# Fitting a minibinder to the Rothia Abi-like protein

The binder covered a long, mostly helical surface of the Abi-like protein from Rothia, where nonpolar and aromatic side chains lay among charged ones. The 68-residue minibinder met it mainly through its third helix, which held every swapped position unless stated otherwise. All structures and binding effects here were computed, not measured, and may be mistaken.

Target sequence: MGNKKVSVEELEVWFSEPRLHRYRMYRNPEHVYHWNAHITKELLVDIGHLEILLRNAVDRALRQDDRYGTYWFQNTALPLSYQAQKSVVKAVERATRRGTRPLDAGRVIAELPFDFWRYLFSKYYQATVWPKFASCLSTKVSRVEFERHLNFVYINRNRFSHHEPIVKGSYEEDLAYVQSLLTSIYF

Starting binder: DKMAEAVEKMVEAIEKSKNLEEGAEAIMKIGKEFLKEVGDPEGALALVVAGRKTNYAFLLKRFKKEIQ

The two are predicted to dock like this:
């Protein structure tokens, strides 16, 4: 029969921050919490870098196509979904400071969220965006496979933002897959 | 070419690093040097991403050992 008395210090560690409760099964919960927070921060940096590489690759592929051009996100030759159109309206508002500065394509691109870029690889765009993006890749990849890996990276990005424990995560393969594929465009 | 040279520097620097922090610093230094010399921000970022990808298996392996 184990009636271990919990010290005041142990109670303060366990209940001083709700996030430590998630690590109560480990020998040193505070150590694991701080280590997990460190790794999570590094992974968020890398996902941010991936977002930049992804959006720049898509933008380049589309703007270089005479059908779409520099302002492809406003060009009806590329029919955007309703949700994508709403994102573009908001991005233009931010990029022009609600009309107080000129429209600049680069500023609009920089204002579009990861979710906008992620959805461009959905079935909706399989005949428009995917062929242009895929032509930049060094290897032949199915749109469905690429979308699946990218979606898992996005889902785990949200988990990392809420400091969920990554010790049980399966994010490594999806992140590495997308990192390898995107960086190959530049090698 | 300049990218191939930067990749070689990256691999060598990571292999010579005493720890993860030195590797991370070397990765960023080489990326900044590439940007300065070549003027290609996207290439520099791709170089940094590739270098950091190499470090993840090592970092995560250490993490799993730390929590055992």

## 1. Ala50→Ser

Binder Ala50, which rested against target Phe187, became serine. The variant was predicted to bind far worse. It could not be placed reliably on the target, so contacts offered no explanation, though a hydroxyl may have suited this nonpolar spot poorly.

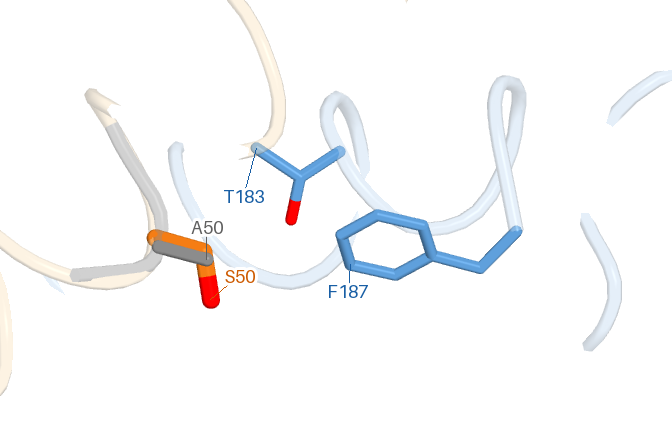
Ala50→Ser near target Thr183 and Phe187, with the old side chain gray, the new one orange and target residues blue. Each close-up shows one of several predicted models, with close polar atoms joined by dashes; the text counts only contacts that most of the models share.

## 2. Lys53→His

Histidine replaced binder Lys53, which touched target Ala176 and Gln179 and hydrogen-bonded to Ser180. Predicted affinity rose sharply, making this the best design so far. The binder shifted, and His53 lay against target Leu43, Leu175 and Val178 while hydrogen-bonding to Asp46. A compact ring probably filled this largely nonpolar pocket better than a flexible, charged chain could.

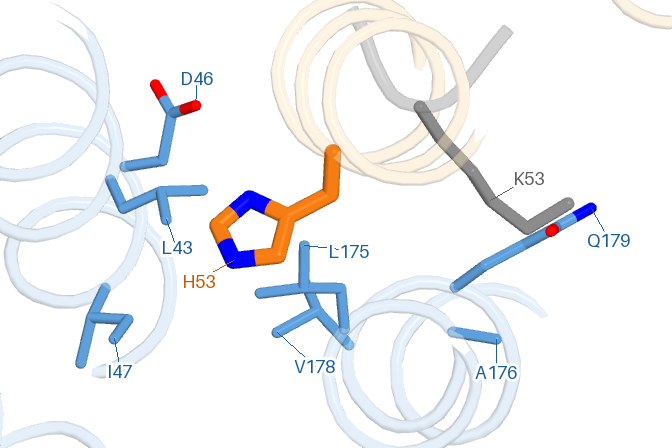
Lys53→His among target Leu43, Asp46, Leu175 and Val178.

## 3. Glu42→Ala, Arg52→Tyr, Lys61→Arg

Three charged binder residues changed together. Glu42 had formed a salt bridge with target Arg60, Arg52 had paired with target Glu42 and Asp46, and Lys61 had touched target Glu172. The result was expected to be a much weaker binder. No dependable pose emerged; removing salt-bridging charges was a plausible cause, but no single swap could be blamed.

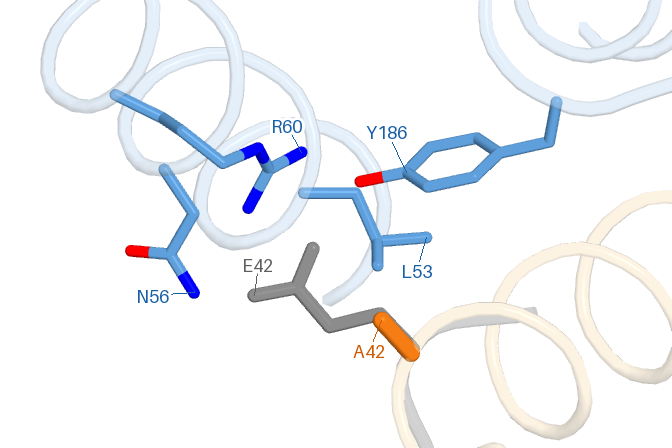
Glu42→Ala, overlaid on the earlier design's pose, near target Asn56, Arg60 and Tyr186.

## 4. Ile67→Phe

Near the binder's end, Ile67 contacted target Tyr26 and Val32. Swapping it for phenylalanine was computed to be unfavorable. The ring only grazed Tyr26 and lost Val32, suggesting that the branched side chain fitted better.

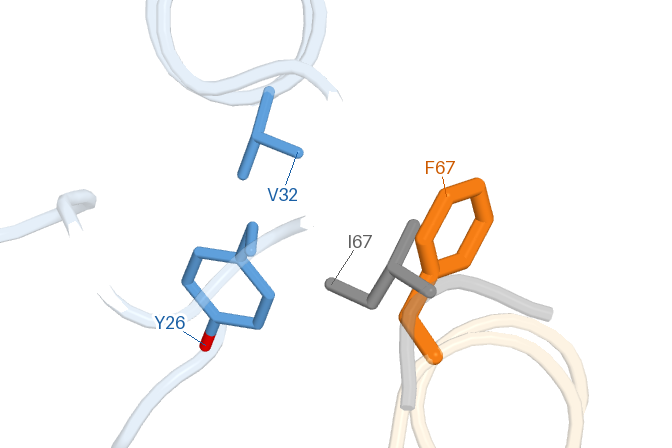
Ile67→Phe beside target Tyr26 and Val32.

## 5. Glu42→Val

Valine replaced binder Glu42, which paired with target Arg60 and hydrogen-bonded to Asn56 and Tyr186. Predicted affinity fell steeply. Valine still touched Asn56 and Tyr186 but offered neither charge nor side-chain hydrogen bonds, so the carboxylate was probably what mattered.

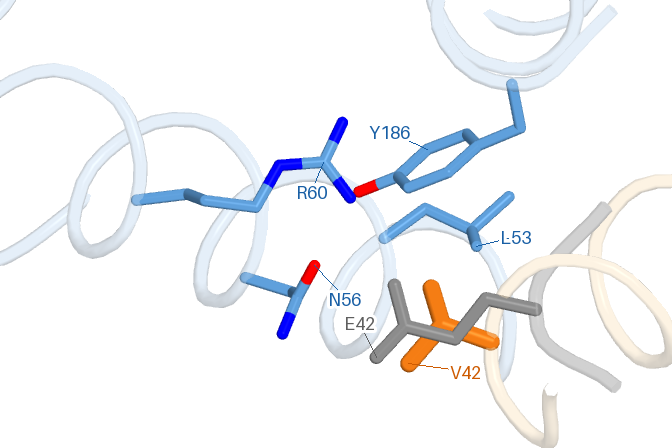
Glu42→Val near target Leu53, Asn56, Arg60 and Tyr186.

## 6. Gly43→Leu, Thr54→Val, Arg62→Lys

Before these swaps, binder Gly43 brushed target Tyr186, Thr54 hydrogen-bonded to target Gln179, and Arg62 had no lasting partner. Together they were expected to reduce affinity greatly. Binder Leu43 met target Tyr186 and Lys62 reached target Trp35, but Val54 lost the hydrogen bond, and binder Glu42 lost its bond to target Asn56. The added packing apparently did not compensate.

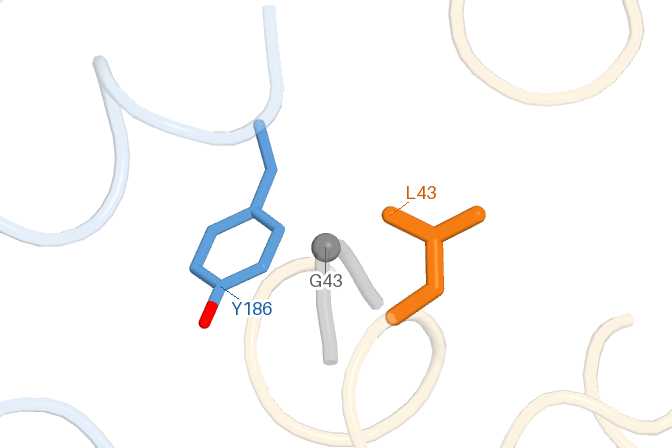
Gly43→Leu beside target Tyr186.

## 7. Val49→Gln

Binder Val49, nestled against target Asp46, His49 and Leu182, became glutamine. This variant was predicted to bind much worse. Gln49 hydrogen-bonded to target His49 and the Asp46 backbone but no longer touched Leu182. The new bonds may not have repaid the cost of stripping water from a longer, polar side chain.

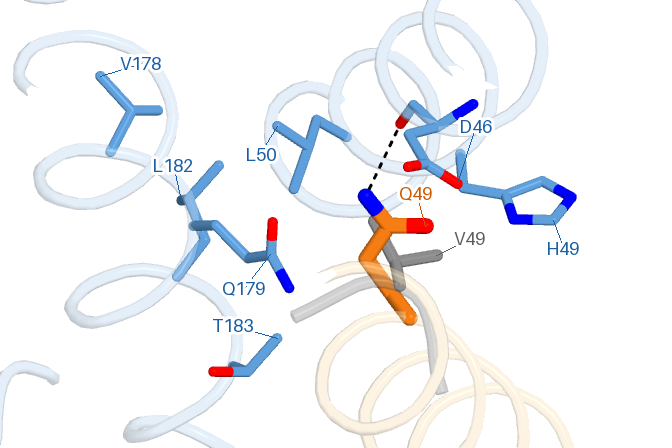
Val49→Gln among target Asp46, His49, Gln179 and Leu182.

## 8. Leu60→Ala

Binder Leu60 sat among target Trp35, Ile166, Val167 and Glu172. Trimming it to alanine was computed to be strongly unfavorable. Ala60 reached only target Trp35 and Tyr171, probably leaving a hydrophobic hollow underfilled.

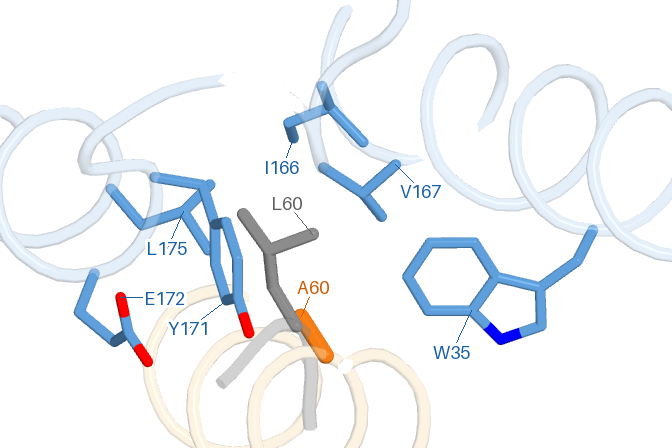
Leu60→Ala among target Trp35, Ile166, Val167 and Tyr171.

## 9. Ala50→Asn, Arg52→Lys, His53→Leu

This variant altered binder Ala50, beside target Gln179 and Phe187; Arg52, paired with target Glu42 and Asp46; and His53, in its pocket. Predicted affinity fell. Asn50 gained hydrogen bonds to target Gln179, but Lys52 made neither salt bridge, and the new leucine missed target Leu43, Asp46 and Leu175. Either loss could have contributed.

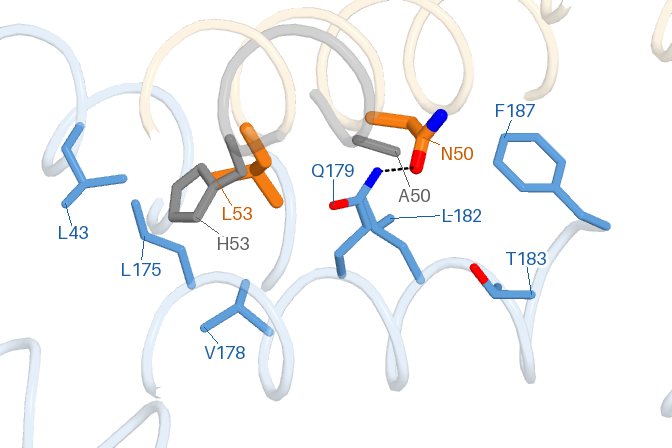
His53→Leu and Ala50→Asn near target Leu43, Val178, Gln179 and Phe187.

## 10. Tyr56→Ala

Alanine replaced binder Tyr56, which leaned on target Glu42 and Leu43. Predicted affinity hardly moved, and tyrosine stayed. Ala56 touched target Ile39 and Leu43, suggesting that the large ring was dispensable.

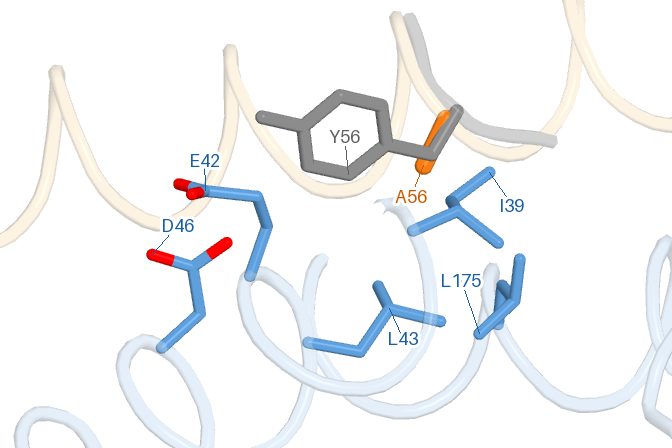
Tyr56→Ala near target Ile39, Glu42 and Leu43.

## 11. Glu42→Ile, Ala46→Trp, Leu60→His

These swaps involved binder Glu42, the partner of target Arg60; Ala46, against target Tyr186 and Phe187; and Leu60, beside target Trp35. The combination was expected to be a far weaker binder. Without a trustworthy pose, lost charge, crowding and buried polarity all remained possible causes.

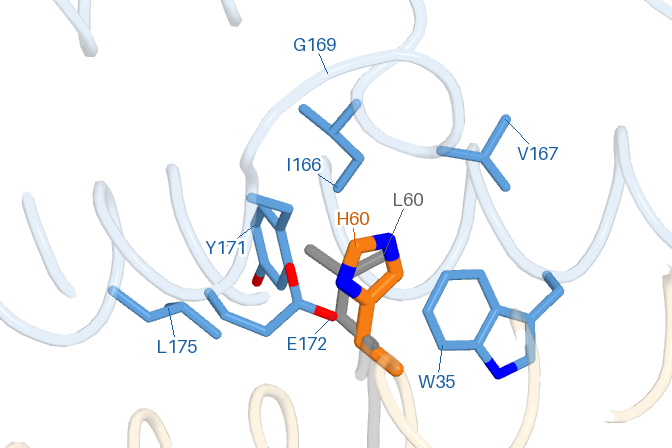
Leu60→His among target Trp35, Ile166, Val167 and Glu172.

## 12. His53→Leu

Binder His53, which contacted target Leu43, Asp46, Leu175 and Val178, became leucine, this time alone. The swap was expected to reduce affinity. Of those partners only Val178 remained, so hydrophobicity by itself seemed insufficient without a shape that spanned the pocket.

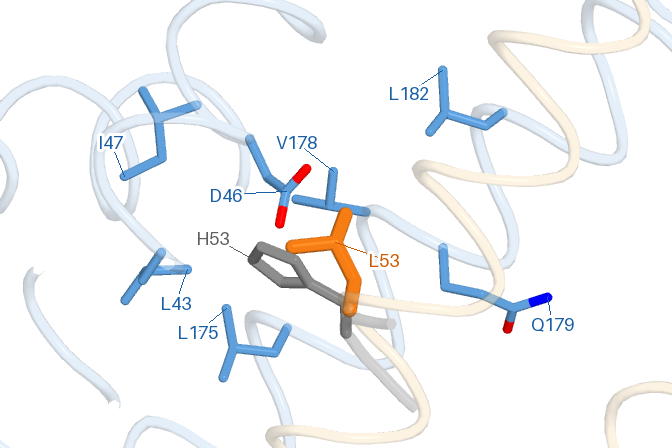
His53→Leu among target Leu43, Asp46, Leu175 and Val178.

## 13. Ala46→Ile, Lys61→Arg, Phe63→Ile

Binder Ala46 had touched target Tyr186 and Phe187, Lys61 had met target Glu172, and Phe63 had covered target His31, Val32, Trp35 and Val167. Changing all three was computed to be highly unfavorable. No reliable complex was obtained to show why, though bulk at 46 or the missing ring at 63 might have hurt.

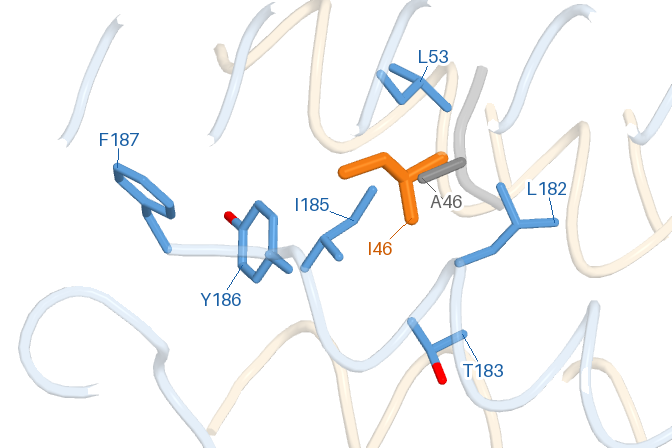
Ala46→Ile near target Leu53, Thr183, Tyr186 and Phe187.

## 14. His53→Phe

Phenylalanine replaced binder His53, which occupied the pocket and hydrogen-bonded to target Asp46. The variant was predicted to bind better and became the best design so far. Phe53 gave up that bond but kept all four neighbors and added target Ile47. Since both rings outperformed lysine and leucine, the pocket appeared to prefer a flat aromatic group, especially a larger, nonpolar one.

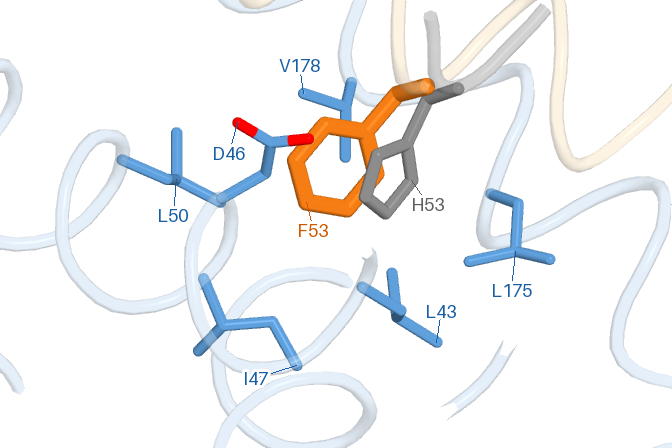
His53→Phe among target Leu43, Asp46, Ile47, Leu175 and Val178.

## 15. Val7→Phe

In the binder's first helix, Val7 lightly touched target Gln179 and Thr183. Swapping it for phenylalanine left predicted affinity about level, and the variant was not kept. Phe7 settled against target Gln179 and Phe187, but losses elsewhere, including binder Thr54's hydrogen bond to Gln179, may have offset this.

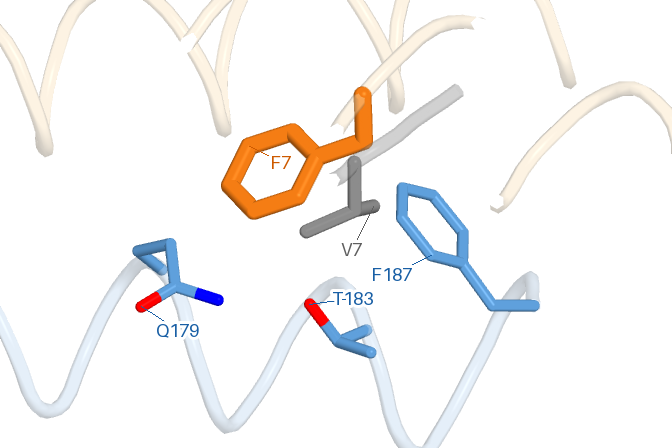
Val7→Phe near target Gln179, Thr183 and Phe187.

## 16. Val7→Phe, Gly43→Lys, Leu59→Gln

The same first-helix swap was combined with changes to binder Gly43, which skimmed target Tyr186, and Leu59, which rested on target Trp35. The trio was expected to enhance affinity and was carried forward as the best design so far. Phe7 again met target Gln179 and Phe187, while Lys43 and Gln59 made only glancing contact. Elsewhere, binder Tyr56 gained target Ile39, and binder Lys64 gained target Val167. Phe7 alone had been neutral, so the gain probably needed at least one companion swap, but the contacts did not reveal which.

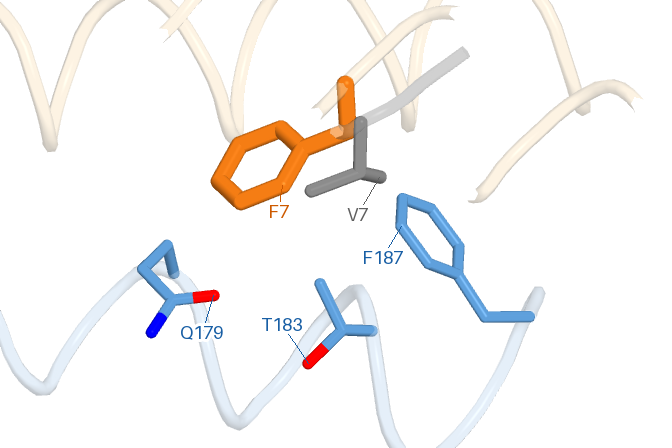
Val7→Phe beside target Gln179, Thr183 and Phe187.

## 17. Tyr56→His

Histidine replaced binder Tyr56, which by now touched target Ile39 and Leu43 and hydrogen-bonded to target Asp46 and the target's Glu42 backbone. The swap was computed to be roughly neutral, so tyrosine remained. His56 kept Ile39, Leu43 and the bond to Asp46. As with alanine earlier, the position seemed tolerant.

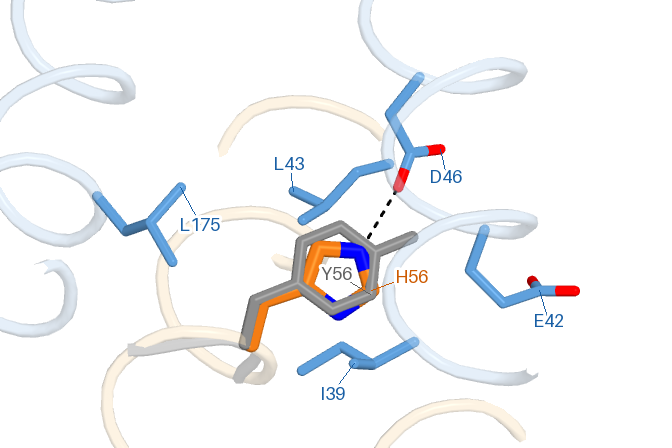
Tyr56→His near target Ile39, Glu42, Leu43 and Asp46.

## What the predictions favored

Variant 16 was best overall and was expected to be a much stronger binder than the start. It carried Val7→Phe, Gly43→Lys, Lys53→Phe and Leu59→Gln.

Final binder: DKMAEAFEKMVEAIEKSKNLEEGAEAIMKIGKEFLKEVGDPEKALALVVAGRFTNYAFQLKRFKKEIQ

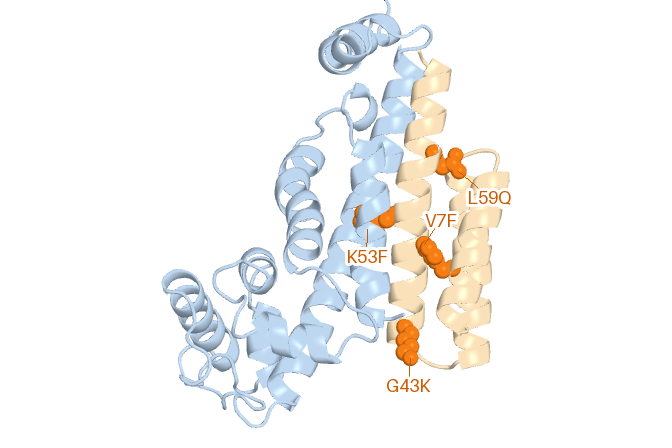
The final complex, with the target pale blue, the binder pale orange and side chains that differ from the start as orange spheres.

The predictions favored a third helix with two hydrophobic anchors: an aromatic ring at 53, ideally phenylalanine, among target Leu43, Ile47, Leu175 and Val178, and leucine at 60 against target Trp35, Ile166 and Val167. They also favored glutamate at binder position 42 opposite target Arg60, small nonpolar residues at 49 and 50, and isoleucine over phenylalanine at 67.

Binder Ala46, Arg52 and Phe63 looked worth keeping, although they were changed only in combinations. Position 56 accepted both small and aromatic side chains. The swaps to avoid were those that put polar groups at 49 or 50, removed the charge at 42, shrank the anchor at 60 or gave up the ring at 53.